Scientist: An arginine on one of the target's helices sits among the nanobody's binding loops. The target is a helix-turn-helix domain protein from Crateriforma conspicua, and both chains are numbered sequentially, without an antibody scheme.

Target: MSVVTESARIGENVRVVDLEPLTVNSRKAAQLLDISPRKLQDLTAPRGPIKSVKIGRVHSYPVEHLRRYLRDLAAKTA

Starting nanobody: EVQLQESGGGLVQAGGSLRLSCAASGRTSSIAYMGWFRQAPGKEREFVAEINVGSGSTYYADSVKGRFTISRDNAKNTVYLQMNSLKPEDTAVYYCAAVPRERLSRYYWGQGTQVTVSS

Predicted complex (target, then binder):
């Protein structure tokens, strides 16, 4: 379950930008990676390097797993 | 857009220390991560360190753990890389990077600052 990105207990004019979702669904993961949903399937374990968490019938992607993949990719795209 | 300006590079003896700075300007409210990469001559660019701008969580390449520390000044949109116990293999151009929260694959890069570690 993603953490809400705004803090209700701090008032409406103060937004704690550090309250990022800990996990995202596959649609959001593809958006964050700027790729198609099909490409995300290919990159998701066991087919590829990104590990997801399955909760029931849905896949969730820890944002840190996306970050790990992207750090490796950024190193190669000089 | 986001602009990044590195500073603090230079020549230092092995075993010495150096502190790099990277100031962000432009659409800085959209930045989720800032960090450092480096590239030595004839080698691929490699990840060094990053910090989650919101949470303050940090992550380091194995080659620099225990020697380098990334930190952030929340008020200035500036990150620092404190480099201690420098080795000749740390010689490289160091690039600041910033990543927006909406597209984690989108990297903004600085122009780089040279760090040279002499033996």

What holds them together?

Colleague: All structures and binding effects here are computed predictions, and none is measured. That arginine is target R67. Binder E50 forms salt bridges with it and with target R71, while Y33 packs against it and Y107 hydrogen-bonds to it. CDR3 runs along target L32, L33 and D34, and the framework covers the helix around target A74.

Scientist: Each trial mutates the best design so far and is compared with it. Does S55L/S105G weaken the interaction?

Colleague: Yes, the predicted interaction is much weaker. In CDR3, S105 hydrogen-bonds to the backbones of target L32 and L33. Glycine loses both bonds, perhaps through its flexibility and missing hydroxyl. Position 55 in CDR2 has no steady contact either way.

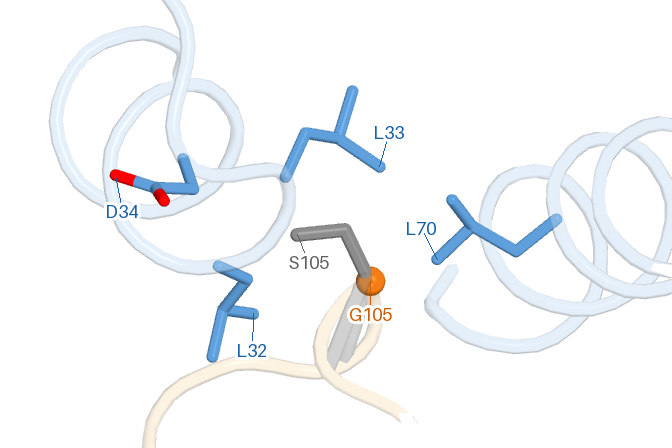
S105G near target L32, L33 and D34, with the old side chain gray, the new one orange and target residues blue. Each close-up shows one of several predicted models, with close polar atoms joined by dashes; the description keeps to bonds found in a majority of the models.

Scientist: Does S55I/L104V strengthen binding?

Colleague: No, predicted binding gets weaker. L104 in CDR3 packs against target L32 and shares a backbone hydrogen bond with it. The shorter valine bonds to target R67 instead, and neighboring S105 loses its hydrogen bonds. I55 only grazes target L19.

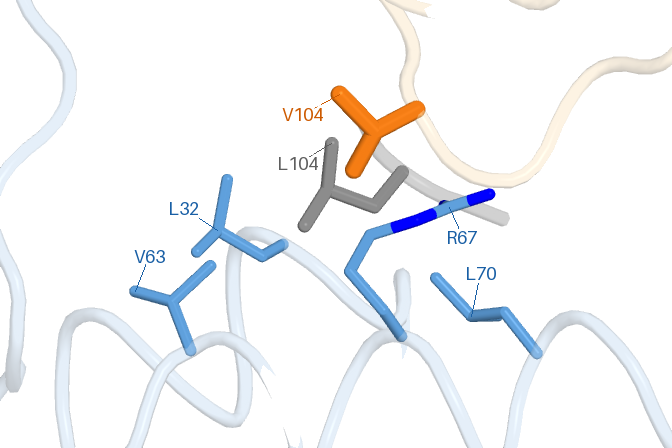
L104V beside target L32 and R67.

Scientist: How does L104R/S105G look for binding?

Colleague: Poor; modelled binding deteriorates. R104 keeps leucine's contacts and adds a salt bridge to target E20, but G105 again loses serine's bonds, which may outweigh that gain.

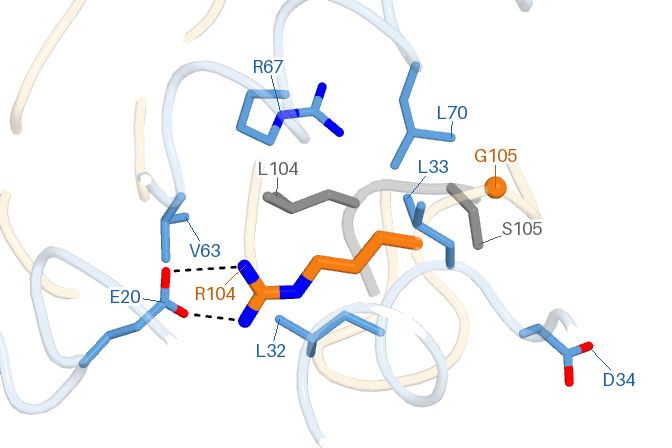
L104R/S105G among target E20, L32 and L33.

Scientist: Explain briefly how Y33L/Y59H changes binding.

Colleague: It severely erodes predicted binding. In CDR1, L33 still packs against target R67. In CDR2, H59 trades tyrosine's packing on target R71 for a hydrogen bond to target E64. Binder Y107 also loses its bond to R67, and either mutation could be responsible.

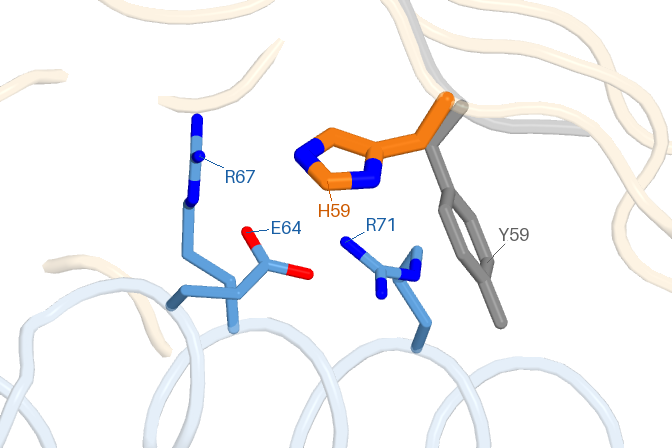
Y59H near target E64 and R71.

Scientist: Can you tell me whether Y33D/S105M damages the interface?

Colleague: Yes, binding likely suffers badly, and no reliable pose emerges. The pair removes a ring resting on target R67 and puts a long side chain in serine's place, but I can't say which matters more.

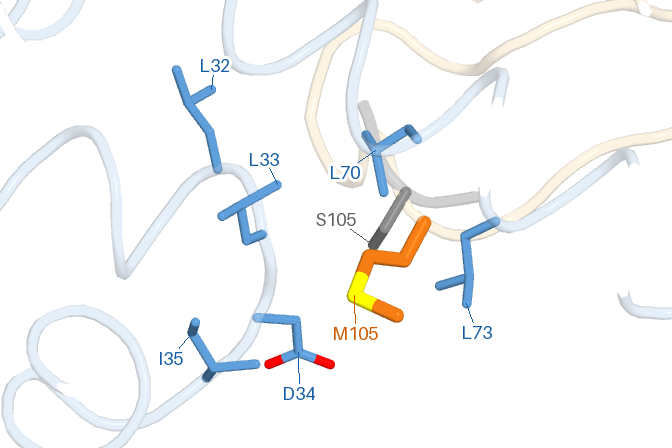
S105M near target L32, L33 and L70.

Scientist: Does Y33F/R101Y gain or lose affinity?

Colleague: It loses a great deal of predicted affinity. F33 still packs against target R67 and also reaches target E64. In CDR3, the uncharged Y101 merely rests against target E20, where arginine forms a salt bridge. Binder R106 also loses its bridge to target D34.

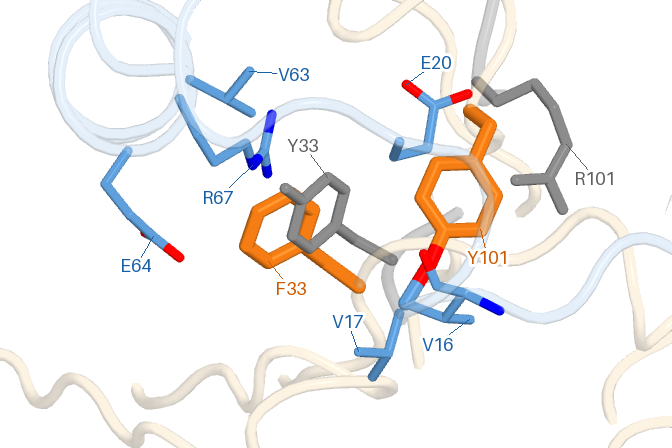
Y33F/R101Y with target E20, E64 and R67.

Scientist: Does G54S/P100D weaken the interaction?

Colleague: No, the predicted interaction tightens, making this the best design so far. The contacts don't explain why. Neither original residue has a steady contact, S54 in CDR2 only brushes target V17 and D18, and D100 in CDR3 gains no partner. The R106 bridge to target D34 even disappears.

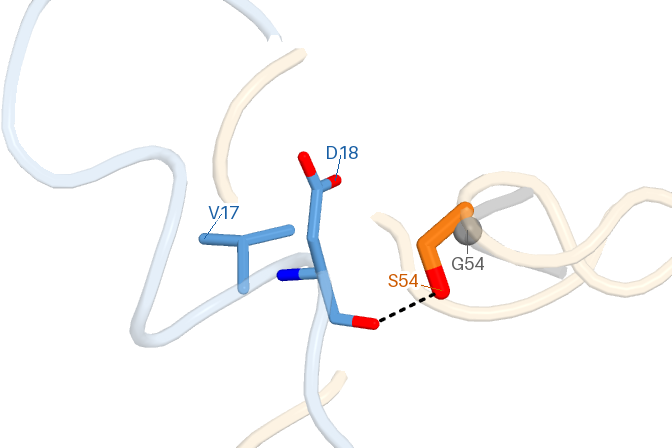
G54S beside target V17 and D18.

Scientist: With G54S/P100D carried forward, does R101K/Y107D strengthen binding?

Colleague: No, computed binding gets far weaker. K101 keeps the bridge to target E20. D107, in CDR3, turns the hydrogen bond with target R67 into a salt bridge but gives up packing on target A74, and S105 loses its contacts. A new charge pair may not make up for those losses.

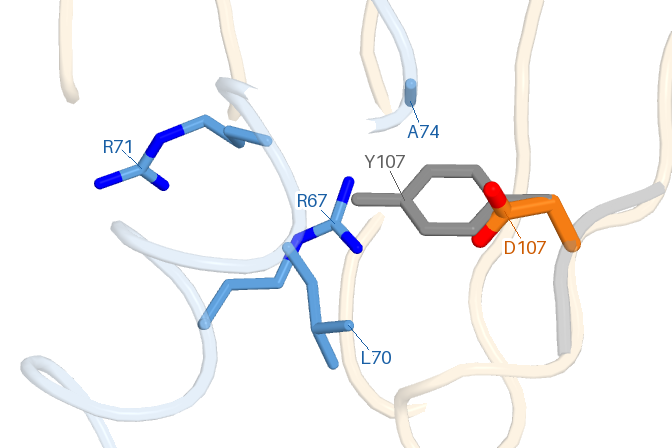
Y107D near target R67 and A74.

Scientist: How does A32L/S105A look?

Colleague: Poor, with weaker predicted binding and a shifted pose. Binder position 32 in CDR1 loses its faint contact with target E20, and R101 loses its bridge there. A105 makes neither of serine's hydrogen bonds, which suggests that small size alone isn't enough.

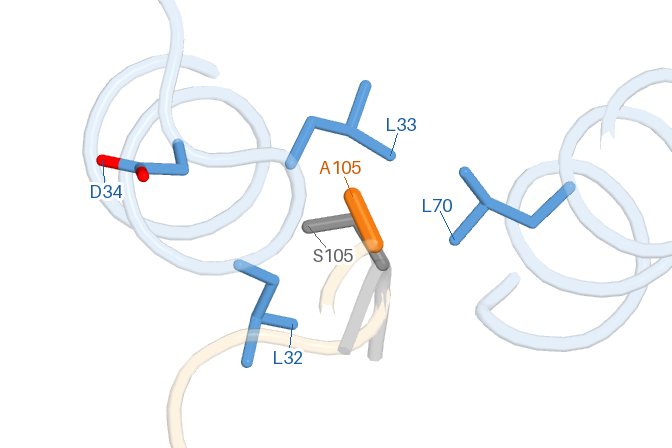
S105A beside target L32 and L33.

Scientist: What does Y59W/V99L do to binding?

Colleague: It sharply erodes predicted binding, leaving no trustworthy pose. Y59 rests on target R71, and V99 in CDR3 rests on target R67. Both replacements are larger, so crowding is possible, though unconfirmed.

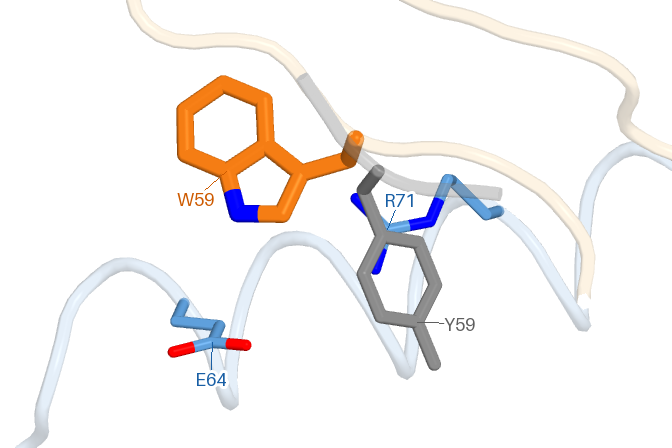
Y59W with target E64 and R71.

Scientist: Does Y33H/S54L damage the interface?

Colleague: Yes, binding is expected to suffer. H33 stays against target R67 and adds a hydrogen bond to target E20, but binder R101 loses its bridge to E20. L54 grazes that glutamate instead of target V17 and D18. These shifts don't single out a cause.

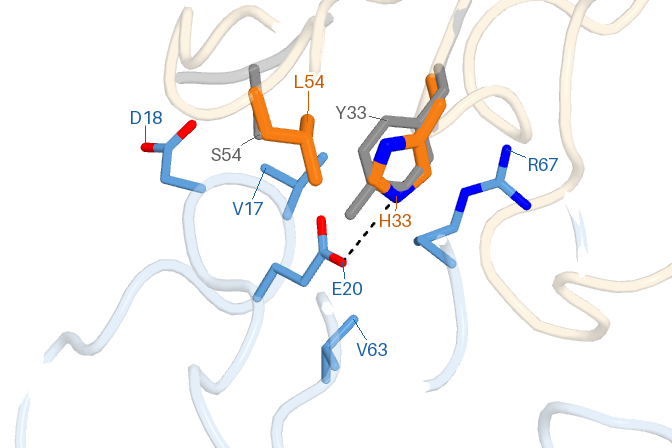
Y33H/S54L among target V17, D18, E20 and R67.

Scientist: Does E50A/V99T gain or lose affinity?

Colleague: It loses heavily in predicted affinity, and the pose is uncertain. E50 in CDR2 bridges target R67 and R71, which alanine cannot do. That is a plausible cause, but T99 also puts a polar group where valine packs against R67.

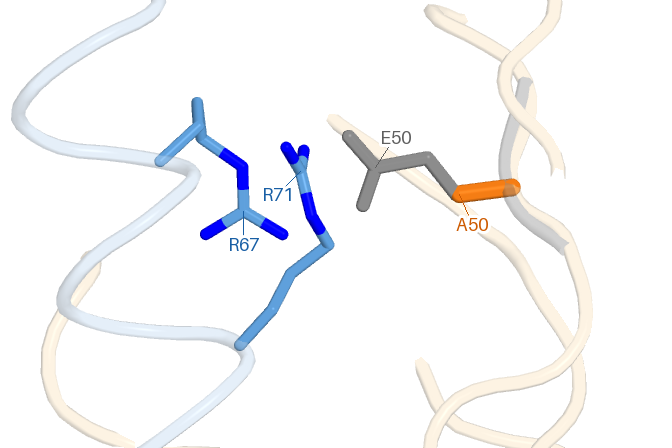
E50A laid onto the earlier design's pose, with target R67 and R71.

Scientist: Does Y59W/Y107K weaken the interaction?

Colleague: Yes, the modelled interaction weakens greatly. W59 keeps the packing on target R71 and extends to target E64. K107 loses tyrosine's contacts with target R67 and A74, perhaps repelled by the arginine. Framework residues F37 and R45 also lose contacts toward the helix's end.

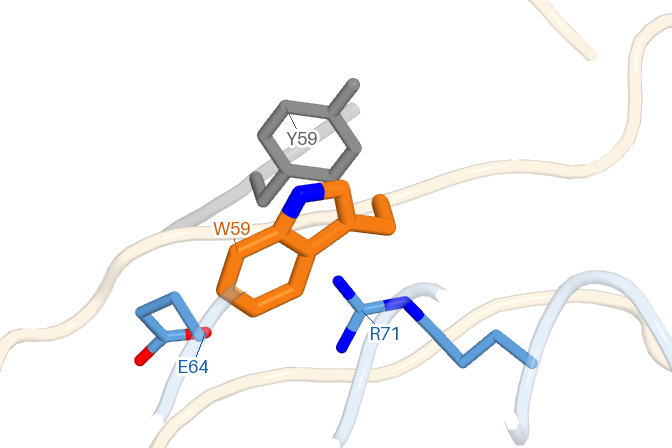
Y59W next to target E64 and R71.

Scientist: Does Y59R/L104Y strengthen binding?

Colleague: Yes, predicted binding strengthens, and this becomes the best design so far. R59 trades packing on target R71 for a salt bridge with target E64, despite lying near R71's like charge. Y104 keeps leucine's contacts with target L32, packs against target R67 and hydrogen-bonds to target E20. The pose shifts, with binder E102 gaining bonds to target Q31 and R101 losing its bridge. Either mutation, or both, may supply the benefit.

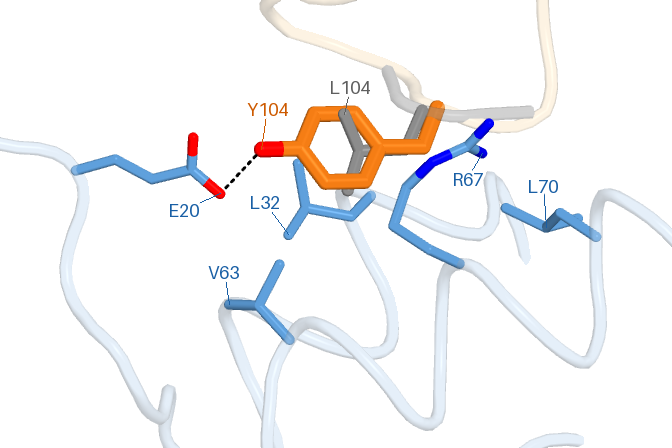
L104Y among target E20, L32 and R67.

Scientist: With Y59R/L104Y also kept, how does E102L/Y104I look?

Colleague: Very poor; predicted binding deteriorates sharply. In CDR3, L102 loses glutamate's hydrogen bonds to target Q31. I104 keeps the contacts with target L32 and R67 and adds target L70, but cannot bond to target E20. Extra packing seems not to replace those polar links.

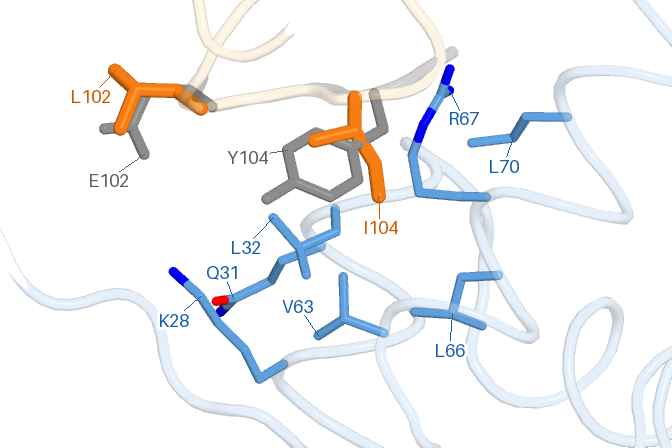
Y104I/E102L near target Q31, L32, R67 and L70.

Scientist: Explain briefly how V99F/Y104I changes binding.

Colleague: It greatly erodes computed binding. The pose shifts, and F99 packs on target A74 instead of R67. I104 trades all of tyrosine's contacts for packing on target L70, while E102 and S105 lose hydrogen bonds. The bulky ring at 99 may displace the loop.

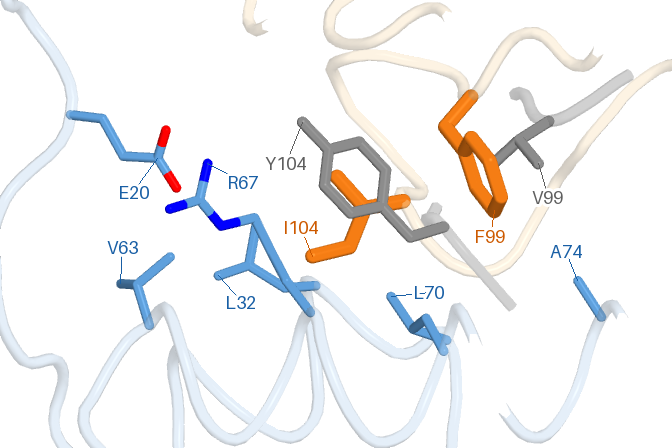
Y104I/V99F with target L32, R67, L70 and A74.

Scientist: Can you say whether V99Q/E102W damages the interface?

Colleague: Yes, binding likely suffers severely. With no dependable pose, I can only note that the pair replaces both the valine against target R67 and the glutamate bonded to target Q31.

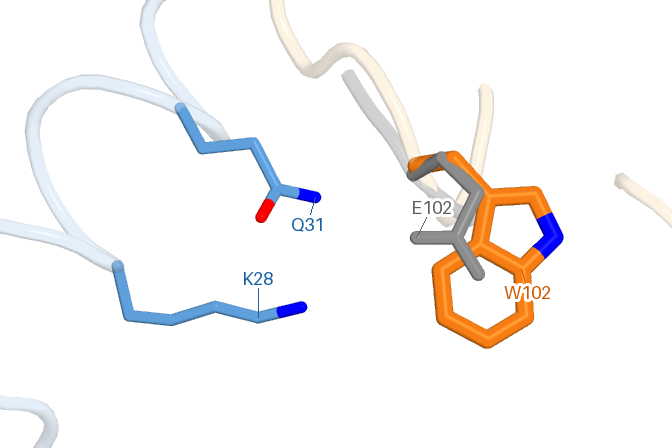
E102W laid onto the earlier design's pose, with target K28 and Q31.

Scientist: Does E102V/S105Q gain or lose affinity?

Colleague: It loses much of its predicted affinity. V102 drops the bonds to target Q31. Q105 packs more widely and hydrogen-bonds to target D34, but gives up serine's bonds to the backbones of target L32 and L33, which may be worth more.

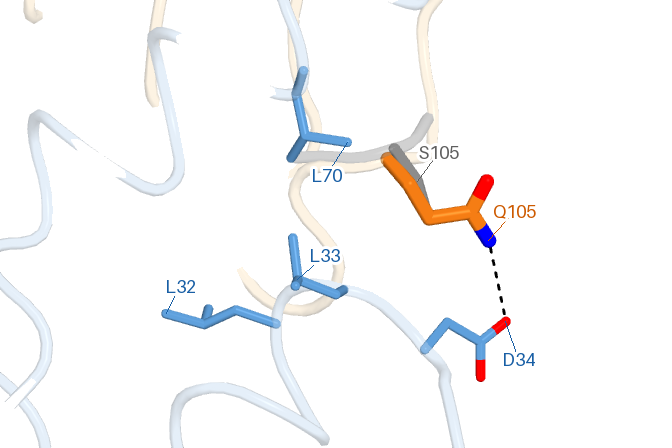
S105Q among target L32, L33, D34 and L70.

Scientist: Does R103Y/Y107H weaken the interaction?

Colleague: Yes, the predicted interaction is far weaker, with no convincing pose. Tyrosine cannot replace the salt bridge from R103 in CDR3 to target D34, and histidine may fall short of spanning target R67 and A74. Both explanations are tentative.

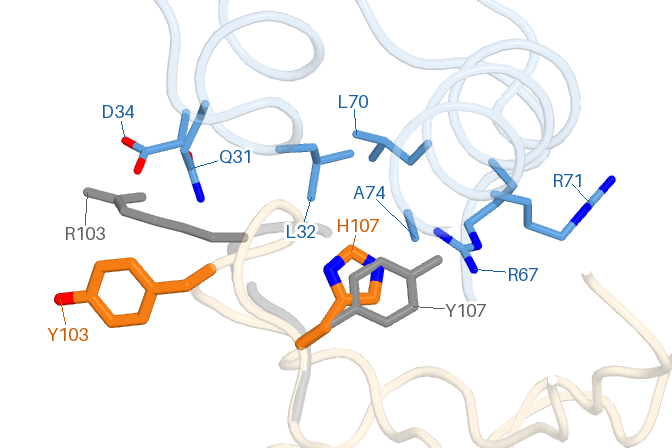
Y107H/R103Y laid onto the earlier design's pose, with target D34, R67 and A74.

Scientist: Which design comes out best overall?

Colleague: The one carrying G54S/Y59R/P100D/L104Y. Its predicted binding is far better than the starting nanobody's, and its interface is modelled with confidence.

Final sequence: EVQLQESGGGLVQAGGSLRLSCAASGRTSSIAYMGWFRQAPGKEREFVAEINVSSGSTRYADSVKGRFTISRDNAKNTVYLQMNSLKPEDTAVYYCAAVDRERYSRYYWGQGTQVTVSS

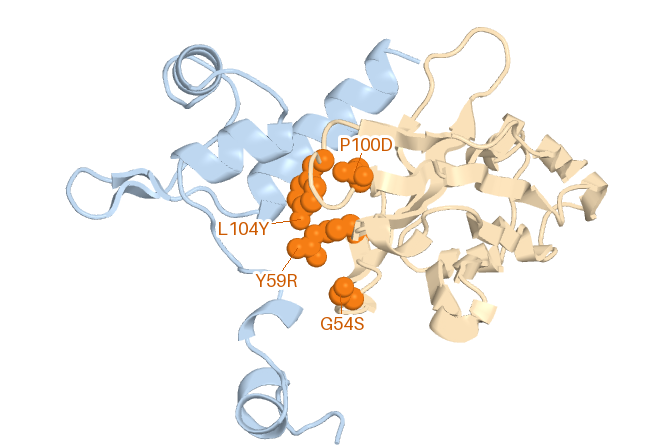
The final complex, with the target pale blue, the binder pale orange and the side chains that differ from the start as orange spheres.

Scientist: So what does this target want from a binder?

Colleague: Every trial pairs two mutations, so single-position preferences are inferences. The predictions favor surrounding target R67 with an acid at binder position 50, a compact valine at 99 and tyrosines at 33, 104 and 107. They favor arginines at 59 and 103, facing target E64 and D34, with glutamate at 102 for target Q31. Y104 and S105 hold CDR3 against the target's backbone at L32 and L33, while framework F37, R45, F47 and W109 cover the helix from target R71 onward. S54 and D100 belong to the favored design, though their role is unclear.

The predictions argue against replacing S105, putting bulk at 99, placing a charge at 107, removing the acid at 50, or trading the polar contacts at 102, 103 and 104 for hydrophobic packing.